# Nanobody swaps against a bacterial nucleotide binding methyltransferase

The target, a nucleotide binding methyltransferase from bacteria: MHHFLKANGTFIFSIEHPVFTAEGSQDFIYDEDGNIISFPVDHYFDSGKRTVHFLGQDMTKYHRTITQYFESLRQNGFRVDQLKEPTPGEEMQDIPGMRDEFRRPMMLIFSATNIK

The starting nanobody, numbered sequentially along its chain: QVQLQESGGGLVQAGGSLRLSCAASGNISTTAPYGWYRQAPGKEREFVASITYFDRTNYADSVKGRFTISRDNAKNTVYLQMNSLKPEDTAVYYCAVEQLVLGGPITPKIYWGQGTQVTVSS

Modelled complex:
Amino acid sequence: MHHFLKANGTFIFSIEHPVFTAEGSQDFIYDEDGNIISFPVDHYFDSGKRTVHFLGQDMTKYHRTITQYFESLRQNGFRVDQLKEPTPGEEMQDIPGMRDEFRRPMMLIFSATNIK
Amino acid sequence: QVQLQESGGGLVQAGGSLRLSCAASGNISTTAPYGWYRQAPGKEREFVASITYFDRTNYADSVKGRFTISRDNAKNTVYLQMNSLKPEDTAVYYCAVEQLVLGGPITPKIYWGQGTQVTVSS
Repeated sequence: MHHFLKANGTFIFSIEHPVFTAEGSQDFIYDEDGNIISFPVDHYFDSGKRTVHFLGQDMTKYHRTITQYFESLRQNGFRVDQLKEPTPGEEMQDIPGMRDEFRRPMMLIFSATNIK
Repeated sequence: QVQLQESGGGLVQAGGSLRLSCAASGNISTTAPYGWYRQAPGKEREFVASITYFDRTNYADSVKGRFTISRDNAKNTVYLQMNSLKPEDTAVYYCAVEQLVLGGPITPKIYWGQGTQVTVSS
């Protein structure tokens, strides 16, 4: 989901991180004891539709590479000024599950300026 | 291991409201999808509602507009607000979460709560 904030020809928006969307399940892999093994990344350069299955329900999402997002901005007259991969602040790290956010990126934030 | 405990069920008159809670324990991702299912006597368990990390929700047609699923990650708890209850909503309500588990192959495993009874009188 994109978010827009304009200030002096600059806007900031976020996407789901391509590392997060690439494989499609968008979930960690757990061992039998309930410990996180890893977060899968696969099919990264196969951009396009993903079907996210959970609890018998399907949701359609799309995967694009970082290059595809960057070049789309450039081709539409924007200069990319900054990228951010946010992590939880210290005050949030005691919330259950929040420390696991350091094991993979979930969001990617662009700061871009409209240039002619 | 993941454990889920439902609460908040009970007897309510038609048109009334109830709020179900599902307290979760164990190692669960903040992005884990949760769901509510229900099973009436003599019927198969049916989907009611689901929620993902971005607060994206999905509802069965029979409950749309009347039920609202929400989550509080700080309390590791998922809620189902049930309004405008009908006798047809009478069922045991189950909370569920799904994880991918490596046991040989990687397979989905669904953890269920014990259930909470909701009875709607006419």

All structures and effects on binding here were computed, so they are plausible estimates rather than measurements.

## The CDR1 and CDR3 contacts

Step 1 made the swap T30S in CDR1, where the threonine lay against target G97 and M98 and hydrogen-bonded to E101. The predicted effect was negative. Serine kept the hydrogen bond but lost the packing, suggesting that threonine's methyl group was doing useful work.

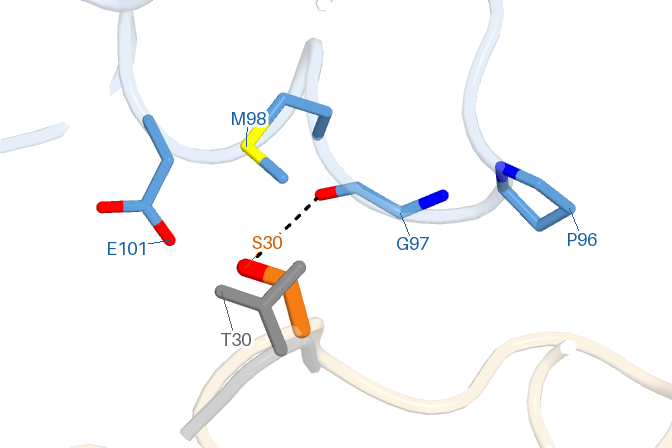
T30S near target P96, G97, M98 and E101, with the old side chain gray, the new one orange and target residues blue. Throughout, dashed lines are the polar contacts of just the one model drawn; the description keeps to bonds found in a majority of the models.

Step 2 tried L100Y/L102Y in CDR3. Both leucines paired their backbones with that of target Y30, and L102 also touched target I37. The variant underperformed badly in silico, with no reliable placement on the target. Tyrosine can form the same backbone bonds, so the bulk of one or both rings may have been responsible.

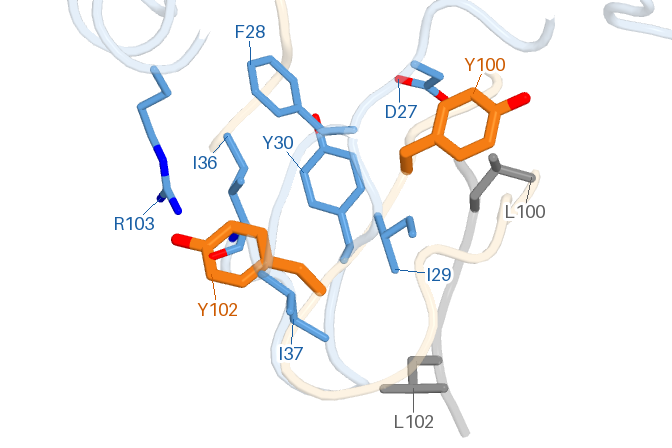
L100Y/L102Y overlaid on the earlier pose, near target I29, Y30 and I37.

Step 3 combined I28N/A96F/V101H. In CDR1, I28 grazed target Y30 and G97; in CDR3, A96 grazed target L55 and V101 rested on target E32. The modelled interface deteriorated sharply, leaving no dependable pose. The three swaps could not be judged separately.

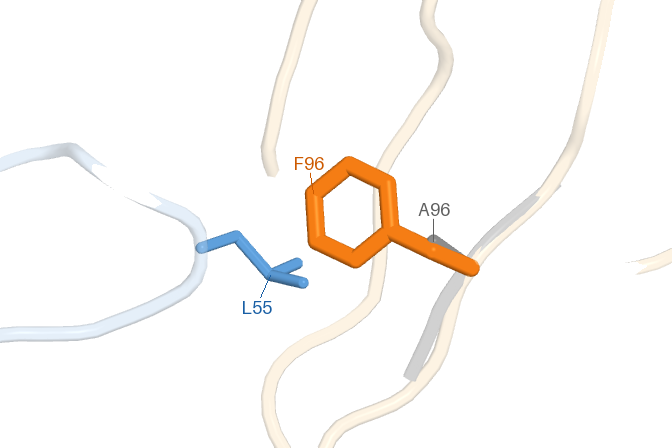
A96F overlaid on the earlier pose, beside target L55.

Step 4, Y34D, replaced a CDR1 tyrosine that only brushed target L55. It underperformed in silico. The nanobody adopted a different pose, with the aspartate hydrogen-bonded to target Y62. Since the ring had made so little contact, its role may have been to support the loop.

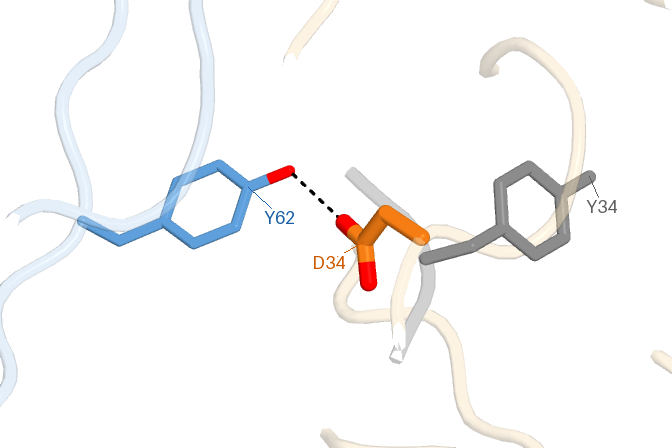
Y34D beside target Y62, with the old binder overlaid on the new pose.

Step 5 changed the next CDR1 residue with G35S; this glycine also lay just within reach of target L55. The predicted effect was strongly negative, and the nanobody's placement became uncertain. There may have been no room here for even a small side chain.

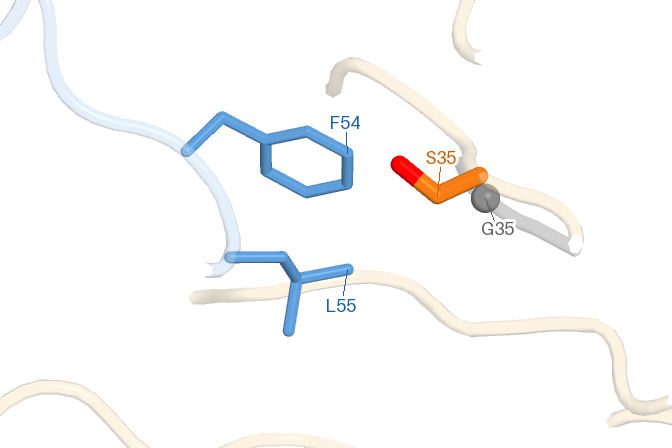
G35S near target F54 and L55.

In step 6, T31F replaced a CDR1 threonine that hydrogen-bonded to target R104 and leaned on M106. The modelled interface deteriorated severely, with no credible docking. Phenylalanine cannot supply that side-chain bond and was probably too large for the site.

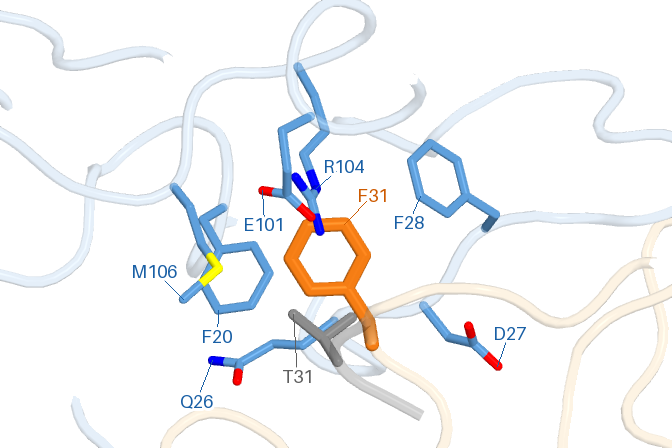
T31F overlaid on the earlier pose, near target E101, R104 and M106.

Step 7 tried P33M/L100Y. The CDR1 proline sat against target F54, while the CDR3 leucine bonded to target Y30 through its backbone. The pair underperformed heavily in silico and gave no trustworthy pose. L100Y had now appeared in two poor variants, though never alone, and losing proline's rigidity could also have mattered.

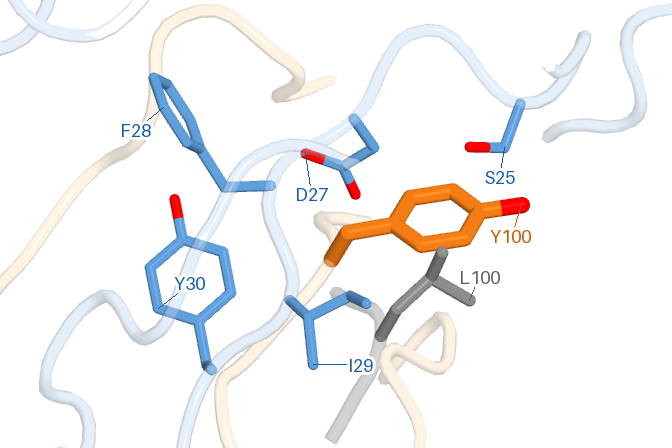
L100Y overlaid on the earlier pose, near target D27, I29 and Y30.

Step 8 introduced P33E/E98D/Q99Y. Besides the proline's contact with target F54, this involved two CDR3 residues: E98, which touched target L55 and hydrogen-bonded to its backbone, and Q99, which lay on target Y30. The predicted effect was strongly negative, with no convincing complex. A charge beside the target's F54 ring or a shorter reach toward L55 might have contributed. The starting nanobody remained the current lead.

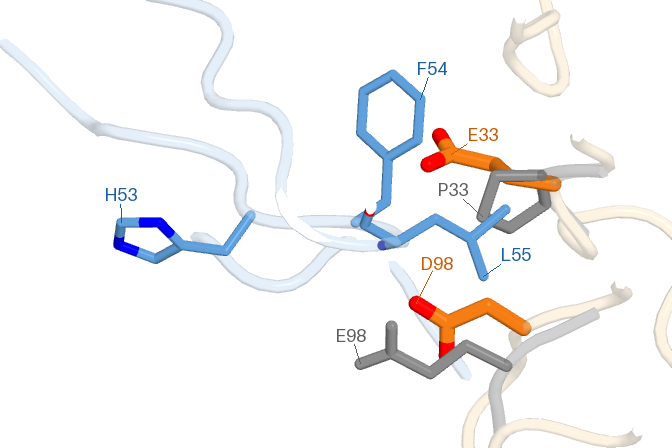
P33E/E98D overlaid on the earlier pose, near target H53, F54 and L55.

## Around target F28, E32 and G34

Step 9 spanned all three loops with N27S/T52R/G103R. N27 hydrogen-bonded to the backbone of target G34, T52 rested on target F54, and G103 scarcely reached target E32. The variant outperformed the start in silico and became the current lead.

Serine preserved the bond to G34, and binder R103 formed a salt bridge with target E32. Binder R52 covered target F54 and M59, although its positive charge lay near K61. Elsewhere, binder Y53 gained contact with target Q26, and binder R56 lost contact with target M59. The salt bridge was a plausible contributor, but no swap was isolated.

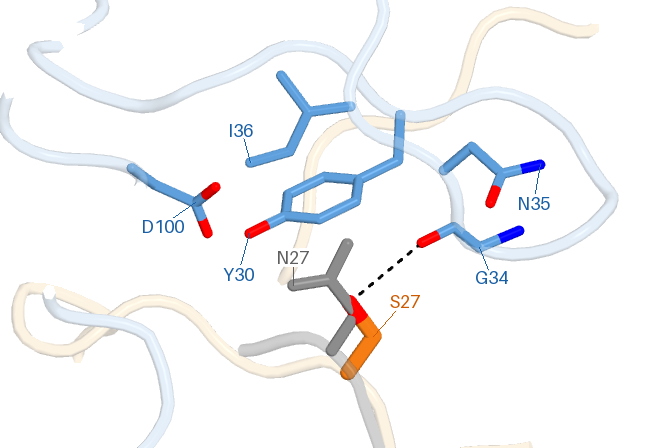
N27S near target Y30, G34 and N35.

Step 10 applied S27L/E98K/L102T to that lead. S27 bonded to target G34, E98 touched target F54 and L55 and bonded to the L55 backbone, and L102 met target Y30 and I37. The modelled interface deteriorated greatly.

Leucine lay against target G34 and N35 without the hydrogen bond. Lysine left target L55 for a salt bridge with D27 and a bond to the H53 backbone. Threonine kept the backbone pairing but touched target I29 instead of I37, and binder F54 lost contact with target E16. The new polar contacts apparently did not repay what was lost.

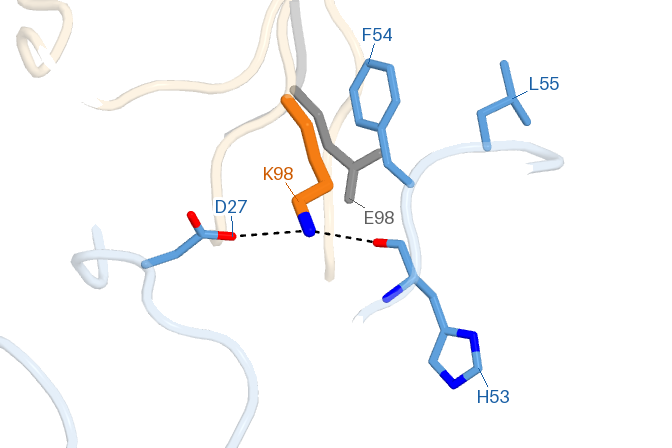
E98K near target D27, H53, F54 and L55.

Step 11 was S29I in CDR1, where serine touched target F28 and made a backbone hydrogen bond to target Y30. The modelled interface improved, and the swap joined the current lead. Isoleucine gave up that bond but lay against both target F28 and D100. Nearby, binder T31 gained backbone and side-chain hydrogen bonds to target E101, and binder S27 settled against target G34. The larger, branched side chain probably seated the whole loop more snugly.

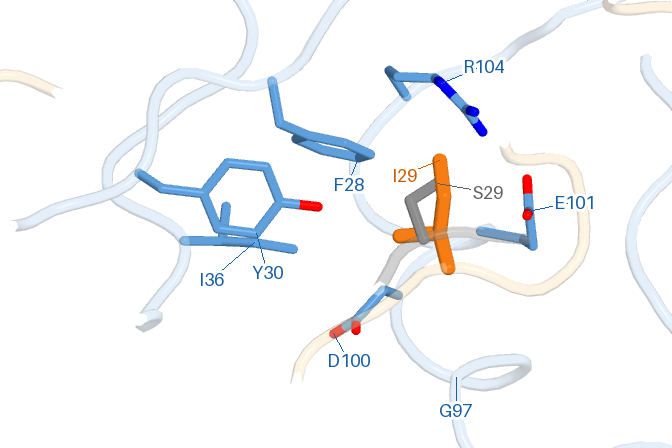
S29I near target F28, Y30, D100 and E101.

Step 12, S27N/V101Y, changed the serine that touched and bonded to target G34 and the CDR3 valine resting on target E32. The predicted effect was strongly negative, and no reliable pose emerged. Asparagine had been accommodated in the starting design, so suspicion fell more on the tyrosine, though it was not tested alone.

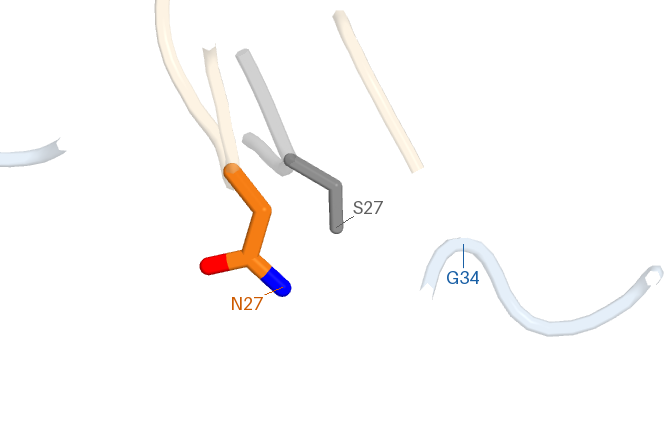
S27N overlaid on the earlier pose, beside target G34.

## CDR2 and the neighbouring loops

Step 13 made Y53N in CDR2. The tyrosine nestled against target F20, Q26 and M106 and hydrogen-bonded to D27 and the Q26 backbone. The variant underperformed by a wide margin in silico. Asparagine still touched F20 and M106 but lost Q26 and both hydrogen bonds, presumably because it was too short to span the site.

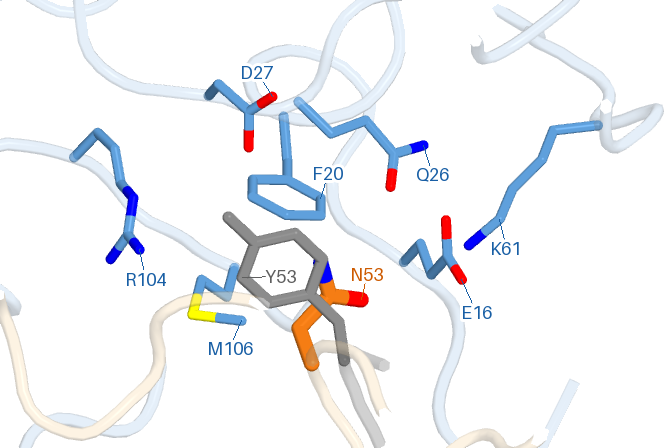
Y53N near target F20, Q26, D27 and M106.

Step 14 paired R52F/L102R. The CDR2 arginine lay across target F54 and M59, while the CDR3 leucine touched target I37 and paired with the Y30 backbone. The predicted effect was positive, and both swaps entered the current lead.

Binder F52 now contacted target V52, F54, M59 and K61, whereas R102 simply kept the leucine's contacts. A neutral ring should suit this largely hydrophobic patch better than a positive charge beside a lysine. That made R52F the likelier source of the gain, although a contribution from L102R could not be excluded.

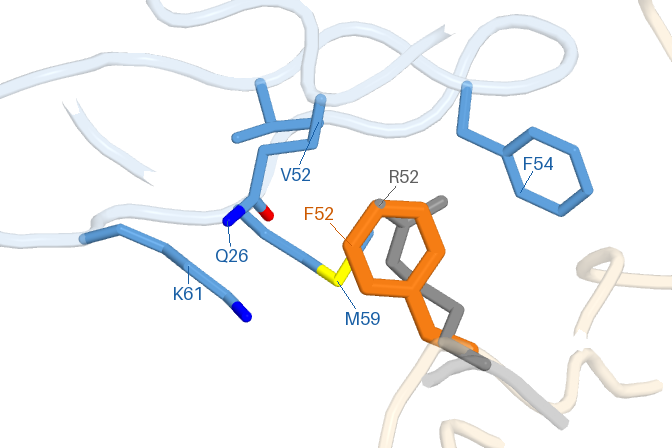
R52F near target V52, F54, M59 and K61.

Step 15 tried F52I/Q99G/R103G, changing the ring on that patch, the glutamine on target Y30 and the arginine salt-bridged to target E32. The modelled interface deteriorated drastically, and the nanobody could not be placed with confidence. Each swap trimmed or removed a contacting side chain, and two added glycines may also have loosened CDR3.

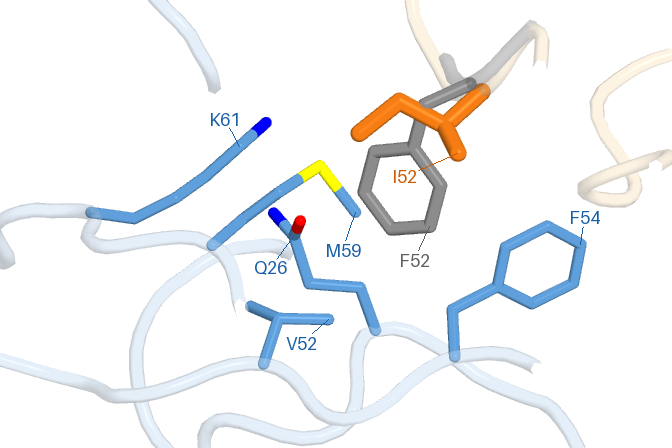
F52I overlaid on the earlier pose, near target V52, F54, M59 and K61.

Step 16, S27N/I29S/R103G, restored three starting residues. In the current lead, S27 engaged target G34, I29 lay on target F28 and D100, and R103 paired with target E32. The variant underperformed in silico.

The bond to G34 survived and binder S29 regained its bond to target Y30, but the D100 contact and the salt bridge disappeared, as did binder T31's hold on target E101. New contacts from binder F52 to target Q57 and binder N76 to target P96 apparently did not compensate. This supported the value of the three earlier swaps as a group.

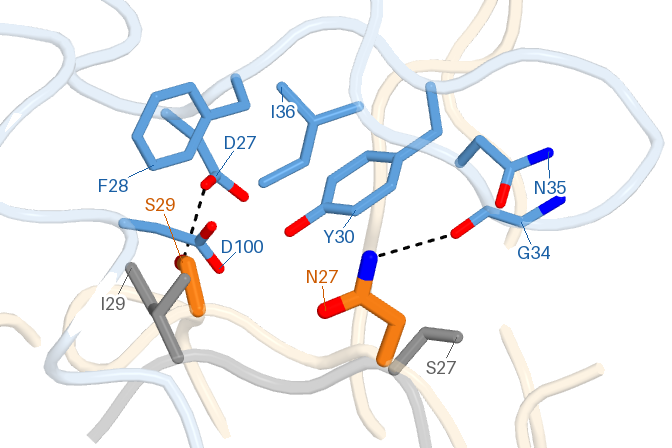
S27N/I29S near target F28, Y30, G34 and D100.

Step 17 returned to CDR1 with T31D. By now the threonine hydrogen-bonded to target E101 and R104 and pressed against E101 and M106. The predicted effect was strongly negative, with no dependable pose. Aspartate might have suited R104 but was probably repelled by E101. Together with T31F, this suggested a site needing a small, neutral, polar side chain.

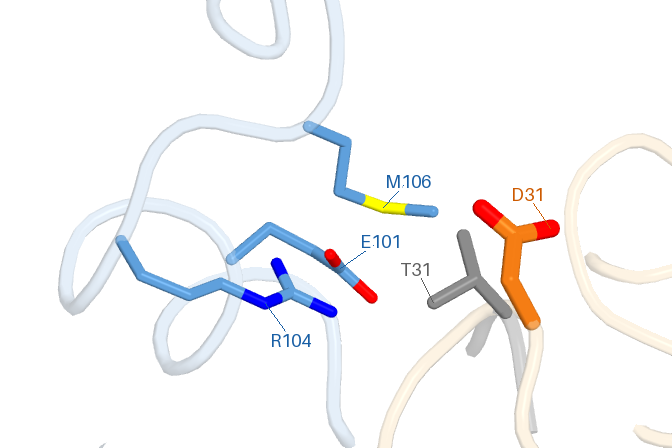
T31D overlaid on the earlier pose, near target E101, R104 and M106.

Step 18 made R56M in CDR2, where the arginine sat near the like charge of target K61. The predicted effect was essentially neutral, and the swap was not kept. Methionine removed that charge and lay against target M59 and K61, so the contacts did not explain the lack of gain.

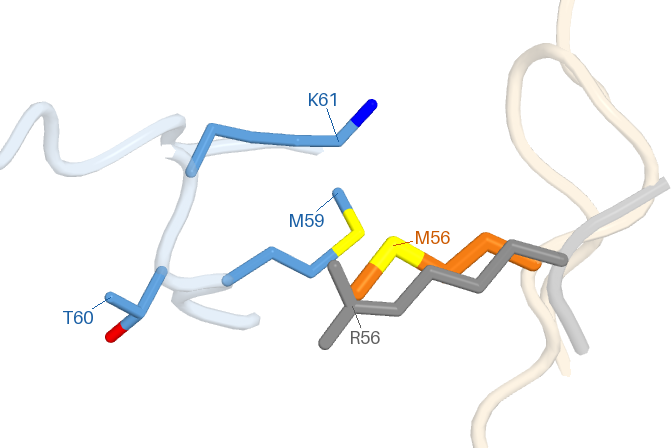
R56M near target M59, T60 and K61.

Step 19 combined S27Y/R102L, replacing the serine on target G34 and the arginine on target Y30 and I37. It underperformed substantially in silico. The nanobody moved to a different pose, with tyrosine touching target F4 and bonding to its backbone, and leucine touching target F4 and I12. Leucine had fitted in earlier leads, so the bulky tyrosine seemed the likelier cause.

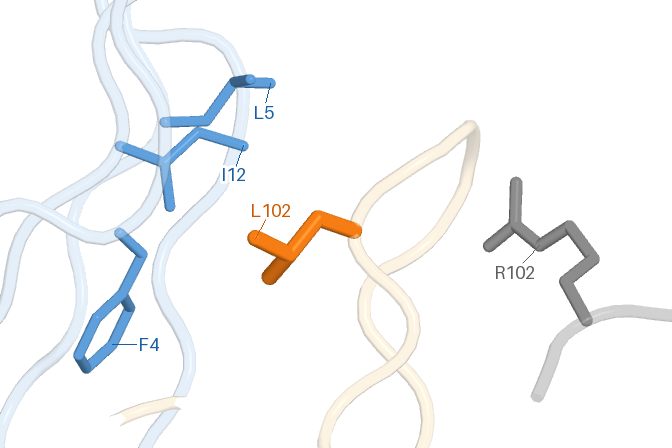
R102L near target F4, L5 and I12, with the old binder overlaid on the new pose.

## The interface as a whole

The best design came from step 14 and carried N27S/S29I/T52F/L102R/G103R. It far outperformed the start in silico, with a confidently predicted interface.

Its sequence: QVQLQESGGGLVQAGGSLRLSCAASGSIITTAPYGWYRQAPGKEREFVASIFYFDRTNYADSVKGRFTISRDNAKNTVYLQMNSLKPEDTAVYYCAVEQLVRRGPITPKIYWGQGTQVTVSS

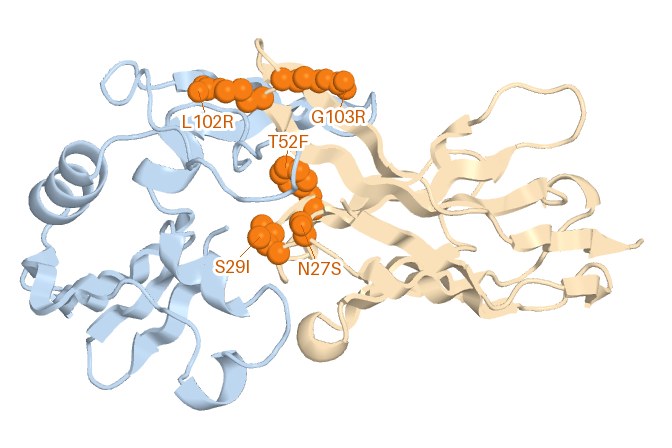
The whole final complex, with the target pale blue, the binder pale orange and side chains that differ from the start as orange spheres.

In CDR1, the predictions favored a small polar residue at 27 beside target G34, isoleucine at 29 against target F28 and D100, and threonines at 30 and 31 bonding to target E101. In CDR2 they favored aromatic rings: phenylalanine at 52 on the patch around target F54 and M59, and tyrosine at 53 reaching target F20, Q26 and M106. In CDR3, the preferred designs kept E98 on target L55, paired the backbones of 100 and 102 with target Y30, and offered target E32 an arginine at 103.

The predictions argued against trimming binder T30 or Y53, putting a ring or negative charge at 31, replacing Y34 with aspartate, or enlarging G35. Bulky residues at 27, rings at 100 to 102 and changes to P33 or E98 also looked best avoided, though that evidence came only from combined swaps.